Student: How does a small protein grip a surface that mixes positive charges and polar groups, which need partners when buried, with nonpolar proline rings? That is the problem at this site on the ferric uptake regulation protein of Gammaproteobacteria.

The target sequence is: MTEHHNSHEHAHNHDVCIEQALETAEAVCSEQGQRLTKVRRRALELIWQSHRPLGAYQLLAKLAEEGFNSAPPTVYRALDFLLAAGLIHKVESMNAYLGCAHADQPHKGYFLICDECQNVMEFDYQDIHQSLVKKAAEQGFELRAETIELTGLCAECRAQESSES

The starting minibinder, 80 residues long, is: GYPSIPQLELDPEFENSDKFDELYSSLYEILEEEVGDEVAEYLKDPKKERKLAKVVQKYAETGSSDYFEGFIEEVRRDLQ

This is the structural model for those sequences.
Amino acid sequence: MTEHHNSHEHAHNHDVCIEQALETAEAVCSEQGQRLTKVRRRALELIWQSHRPLGAYQLLAKLAEEGFNSAPPTVYRALDFLLAAGLIHKVESMNAYLGCAHADQPHKGYFLICDECQNVMEFDYQDIHQSLVKKAAEQGFELRAETIELTGLCAECRAQESSES
Amino acid sequence: GYPSIPQLELDPEFENSDKFDELYSSLYEILEEEVGDEVAEYLKDPKKERKLAKVVQKYAETGSSDYFEGFIEEVRRDLQ
């Protein structure tokens, strides 16, 4: 199959997603009486442009390459703002950040992490969350936070493994 | 003599502005030059970081470095 068009369609759709994420960020900031400052905006863009979670040091380096003279605390303040606004997620096992596809509602992301290529996929199984809440309540436990990061092999890596055998 | 940290609340409109980010980073660079690499660890304390933010706002309001110079001396004392 000569389906290199999938990568072109993904890149094209990815650019549209960045524009939509920025529009959502402007709307969220406006509703909260906050501003999407230059540092906040560029940090969000860089996180979305990355196909893998982006670490804080990588973000600092990319901003410096673009002529931002932002001190580390300024960058950490921007990341804290983006997290609190629900615009990005932190992948705890990687100590890195990625964009949130449904940024208008704060929630913890559920992640699939490929052991081979380190690609991270967010999935939203609302019934899984509700099941966890119910299970915790059966024990008299109030669920306040959860971190769910699952490791394995993505479809692409599984397909490559099968074609090599 | 340097003045103590200003008794004011941060103005959300200013704190959430590009001017704040730029001035904060400029003053941080000077602070790091005056005090050294220990500034990064020092400012992990949210109370200390908030003091710097208030100093930045006062500097922007008045154009005077007096509060910032006072903050440098506080940091030097705390790191001794």

Tutor: It begins with a loop and helix 1 against the target, and a salt bridge from helix 3. All structures and binding effects here are computed estimates, with no experimental test behind them.

Student: What does N16W/Y28M do, in the binder's loop and helix 1?

Tutor: This mutant underperforms badly in silico. Asn16 hydrogen-bonds to target Gln34 and Arg40, while Tyr28 rests against target Ala71, Pro72 and Pro73. With both replaced, the binder cannot be placed reliably, and either loss could be responsible.

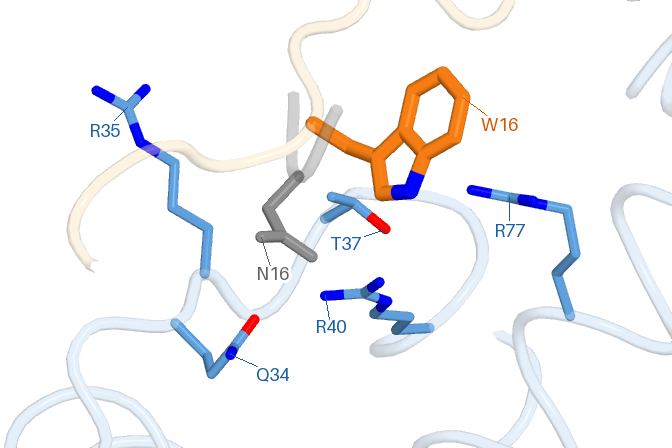
N16W overlaid on the earlier pose, with the old side chain gray, the new one orange, and target residues including Gln34 and Arg40 blue. Here and below, any dashes link polar atoms that lie close in one sampled model; the discussion ignores those that don't recur across predictions.

Student: And E33K/E49D, in helices 1 and 3?

Tutor: Predicted affinity is much higher, so both edits carry forward. The shorter Asp49 keeps the salt bridge to target Arg77, and position 33 has no lasting contact either way. Binder Tyr24 gains packing on target Ala71 and Arg77, while binder Glu15 and Phe20 lose contacts with that arginine. These shifts don't readily explain so large a gain.

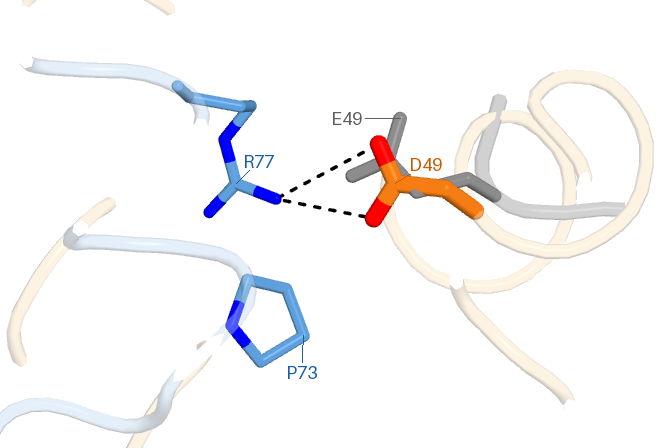
E49D beside target Pro73 and Arg77.

Student: What about D21Y/Y24E/E29K, all in helix 1?

Tutor: It is disfavored by the calculation and set aside. Tyr21 extends its position's contacts from target Thr74 to Val39 and Ser70, Glu24 trades aromatic packing for a salt bridge to target Arg77, and Lys29 hydrogen-bonds to target Asn69. However, binder Asp18 loses its packing on target Thr37, and binder Ser25 its bond to target Ala71. New contacts may not repay those displaced.

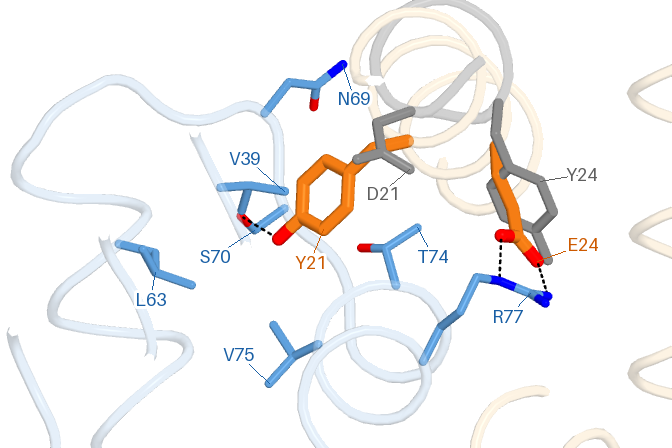
D21Y/Y24E with target Val39, Ser70, Thr74 and Arg77.

Student: How does E13W/Y28D fare?

Tutor: It is predicted to weaken binding greatly, and no dependable complex emerges. The edits remove the loop's Glu13 salt bridge to target Arg35 and the Tyr28 ring lying on the target's prolines. A small, charged aspartate is probably a poor cover for that nonpolar patch, though its effect isn't isolated.

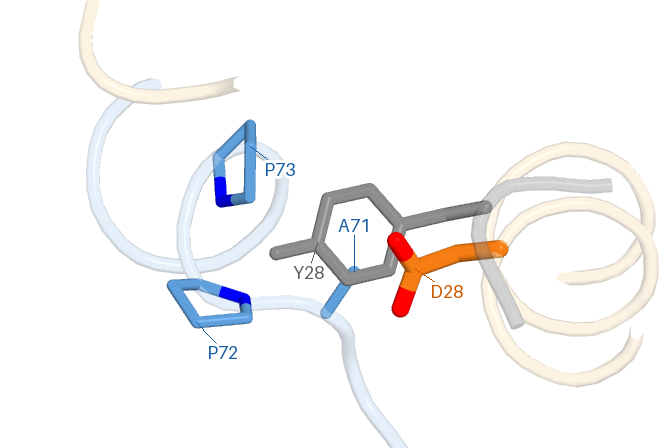
Y28D with target Ala71, Pro72 and Pro73.

Student: What happens with S25E/Y28F/D49T?

Tutor: Predicted affinity is far lower, with the binder's placement uncertain. Phe28 keeps a ring but lacks the hydroxyl, Glu25 replaces a small serine bonded to the backbone of target Ala71, and Thr49 has no charge to pair with target Arg77. We can't tell whether phenylalanine alone would be tolerated.

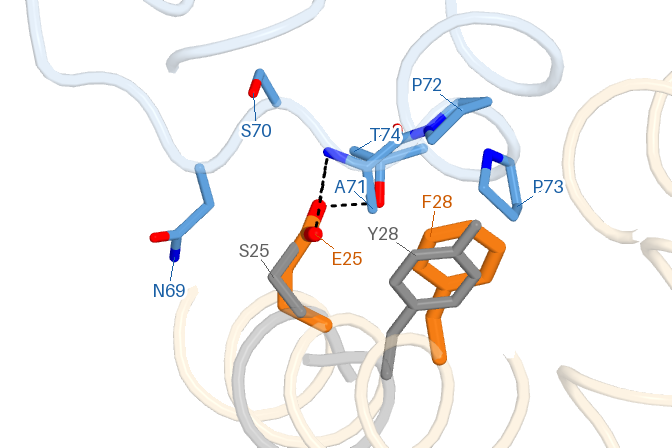
S25E/Y28F along the target stretch from Asn69 to Thr74.

Student: And E13W/N16M, both in the loop?

Tutor: The calculation strongly disfavors it. The Glu13 salt bridge to target Arg35 and the Asn16 hydrogen bonds to target Gln34 and Arg40 give way to packing along target Gly33, Gln34 and Arg35. Hydrophobic contact seems a poor substitute on this polar surface, even with binder Asp11 taking over the salt bridge.

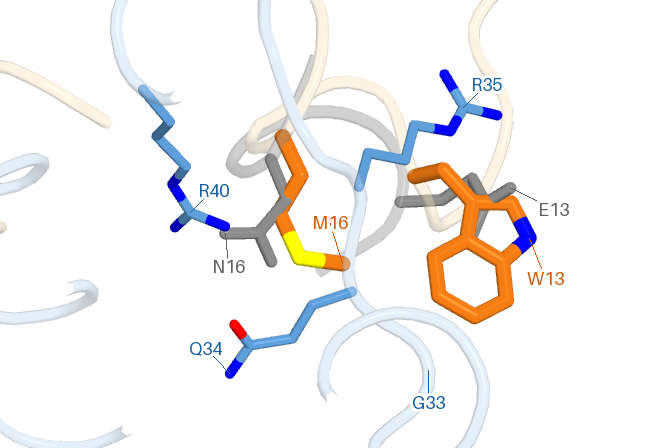
E13W/N16M near target Gly33, Gln34, Arg35 and Arg40.

Student: What comes of Y24E/E29N?

Tutor: This mutant outperforms the best design so far in silico and replaces it. Like the tyrosine, Glu24 touches target Pro73, but it adds a hydrogen bond to target Thr74 and a salt bridge to Arg77. Asn29 only grazes the target. Binder Asp21 gains a bond to target Thr37, while binder Glu13 loses its salt bridge. The earlier setback involving Y24E therefore probably reflects the edits accompanying it.

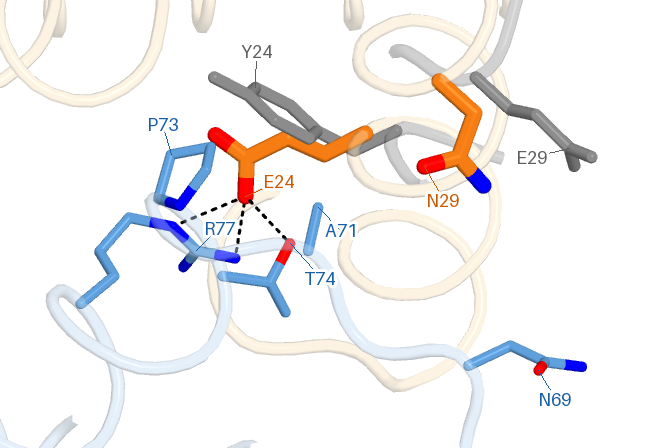
Y24E/E29N with target Asn69, Pro73, Thr74 and Arg77.

Student: How about D21Q/E24M/Y28W?

Tutor: It is expected to reduce affinity sharply, and the model settles on no clear arrangement. Asp21 and Glu24 both pair with target Arg77 beforehand, and both lose their charge, while a bulkier ring replaces Tyr28 at the target's prolines. Lost attraction, poor fit or both could be responsible.

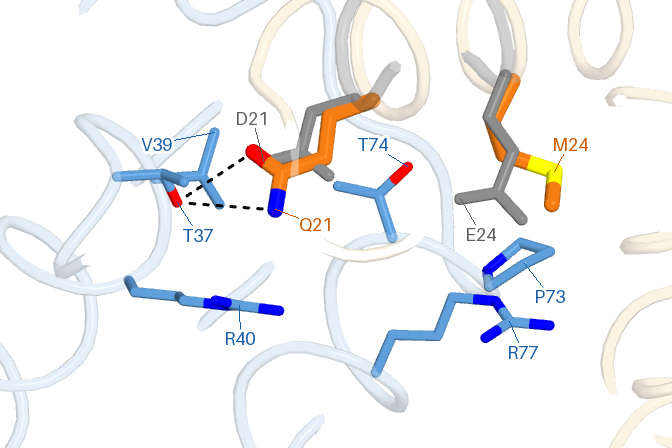
D21Q/E24M with target Thr37, Pro73, Thr74 and Arg77.

Student: What does E15K/N16Q do in the loop?

Tutor: It underperforms by a wide margin in silico. Glu15 has a backbone hydrogen bond with target Arg77, whereas Lys15, now of like charge, hardly meets it. Gln16, one carbon longer than asparagine, leaves target Arg40 for Gln34 and Arg35. Keeping an amide does not guarantee keeping its partner.

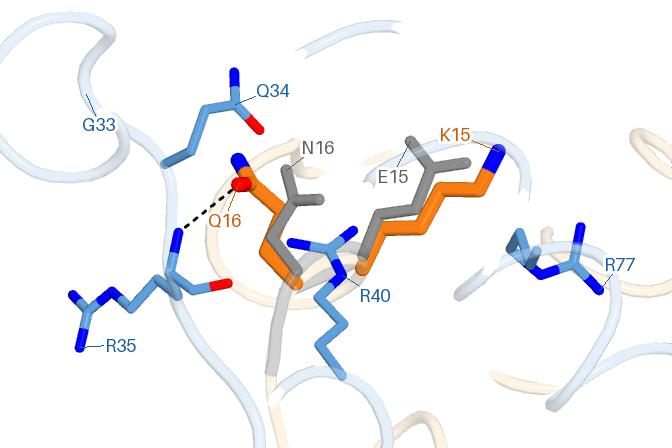
E15K/N16Q with target Gln34, Arg35, Arg40 and Arg77.

Student: And E15D/D18N?

Tutor: Binding is predicted to weaken greatly, and the new contacts are too uncertain to read. Asp18, in helix 1, lies against target Thr37 and Lys38 and hydrogen-bonds to the lysine's backbone. Neutralizing it may undermine that bond, while shortening Glu15 may limit its reach toward target Arg77.

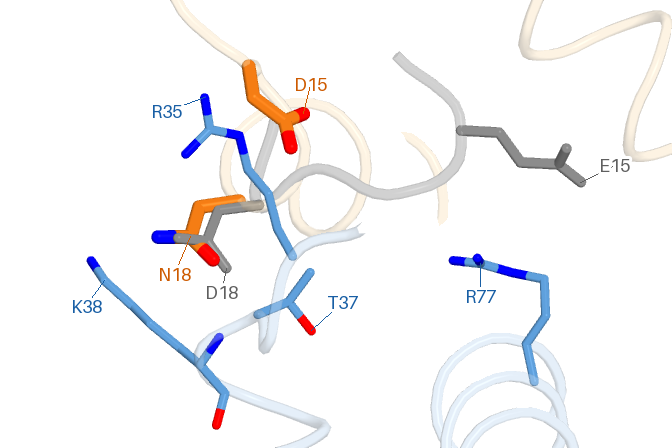
E15D/D18N overlaid on the earlier pose, near target Thr37, Lys38 and Arg77.

Student: What about E22Q/L43K, in helices 1 and 2?

Tutor: This mutant is heavily disfavored by the calculation. Position 22 gives up only a glancing contact with target Lys38. Lys43 keeps the leucine's contact with target Pro73 and adds Tyr76, but binder Ala40 comes off target Pro72. A positive charge beside the prolines may be costly.

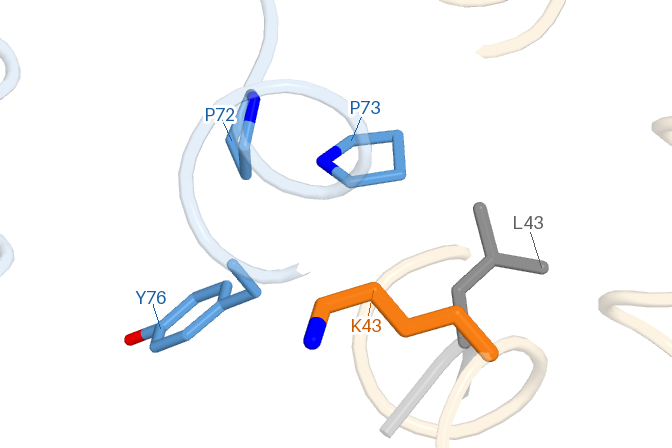
L43K beside target Pro72, Pro73 and Tyr76.

Student: How does E15Q/S25N compare?

Tutor: Its predicted affinity is much lower. Asn25 keeps the serine's hydrogen bonds to target Ala71 and Thr74 but no longer packs against Ala71. Gln15 loses the backbone bond with target Arg77, and binder Asp21 its bond to target Thr37, although binder Glu13 regains its salt bridge. These modest changes only partly explain the drop.

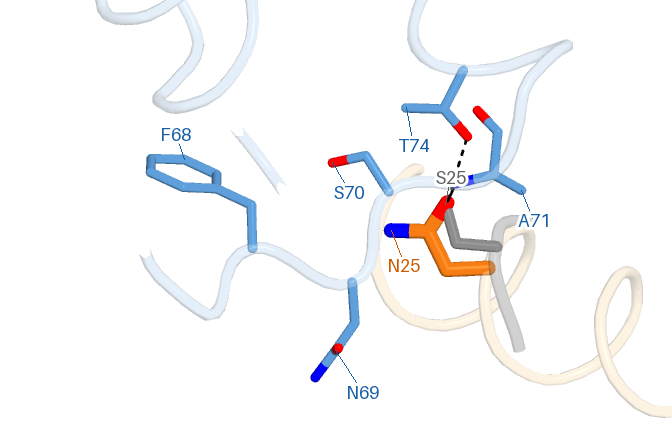
S25N with target Ser70, Ala71 and Thr74.

Student: And E24L/A40E/K47E, spread over three helices?

Tutor: It is expected to enhance affinity and becomes the best design so far. Leu24 gives up the glutamate's polar bonds and lies against target Pro73 and Thr74. Binder Glu40 keeps the alanine's contact with target Pro72 and also reaches target Tyr57, adding packing and a hydrogen bond. Position 47 has no steady contact before or after. The credit can't be divided, but the salt bridge from position 24 is dispensable in this combination.

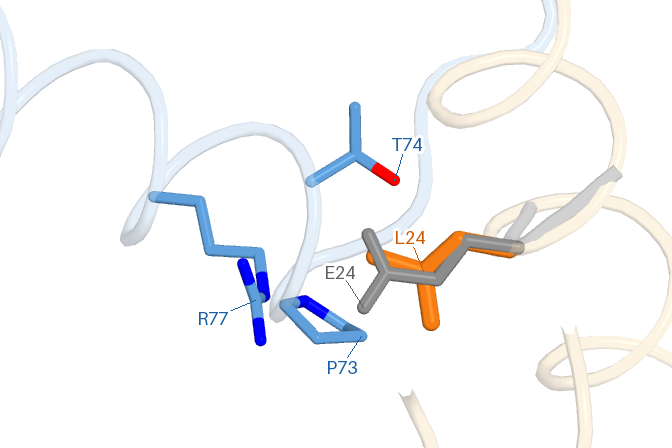
E24L with target Pro73, Thr74 and Arg77.

Student: What follows from S25L/E40M/D49E?

Tutor: It underperforms in silico. Leu25 and Met40 preserve packing but lose hydrogen bonds, the first to target Asn69, Ala71 and Thr74, the second to target Tyr57. Glu49 still pairs with target Arg77, while binder Asp18 and Asp21 lose contacts with target Thr37. Packing alone seems not to replace those polar bonds.

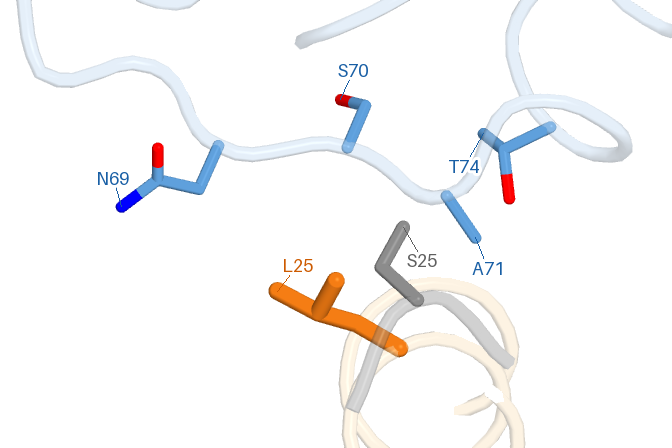
S25L with target Asn69, Ser70, Ala71 and Thr74.

Student: What about F20M/S26G, in helix 1?

Tutor: Predicted affinity is about the same, and the edits aren't kept. Phe20 leans on target Arg77, which Met20 merely brushes, and Gly26 loses the serine's faint contact with target Asn69. Binder Ser25 and Asn29 also lose their bonds to that asparagine, while binder Asp21 gains a backbone bond with target Thr74. The lost contacts may be minor, or compensated.

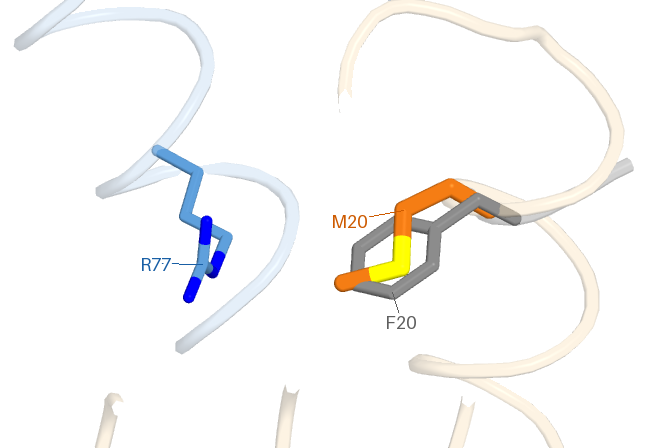
F20M beside target Arg77.

Student: Which design is best overall?

Tutor: The one carrying Y24L/E29N/E33K/A40E/K47E/E49D relative to the start. Its predicted affinity is far higher, and its interface is modeled with confidence.

Its sequence is: GYPSIPQLELDPEFENSDKFDELLSSLYNILEKEVGDEVEEYLKDPEKDRKLAKVVQKYAETGSSDYFEGFIEEVRRDLQ

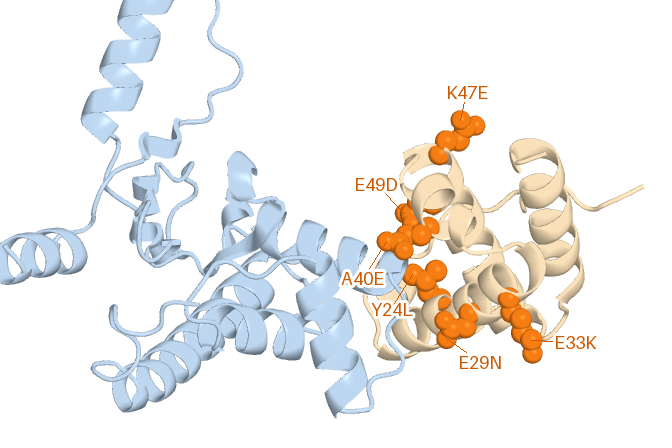
The final complex, with the target pale blue, the binder pale orange, and side chains that differ from the start as orange spheres.

Student: So what does this target want from a binder?

Tutor: The predictions favor acids around target Arg77, supplied by binder Glu15 and Asp49. They also favor compact hydrogen-bonding side chains: Asn16 for target Arg40, Asp18 for the backbone of target Lys38, Asp21 for target Thr37, and Ser25 for target Ala71 and Thr74. Over the target's prolines they favor aromatic or aliphatic packing, from binder Tyr28 and Leu24, with binder Glu40 reaching target Tyr57 alongside.

Because the edits come in groups, these preferences are inferences. Still, the calculation disfavors mutants that enlarge binder positions 16, 21 or 25, replace Tyr28, remove the charge at 15, 18 or 49, or put lysine at 43.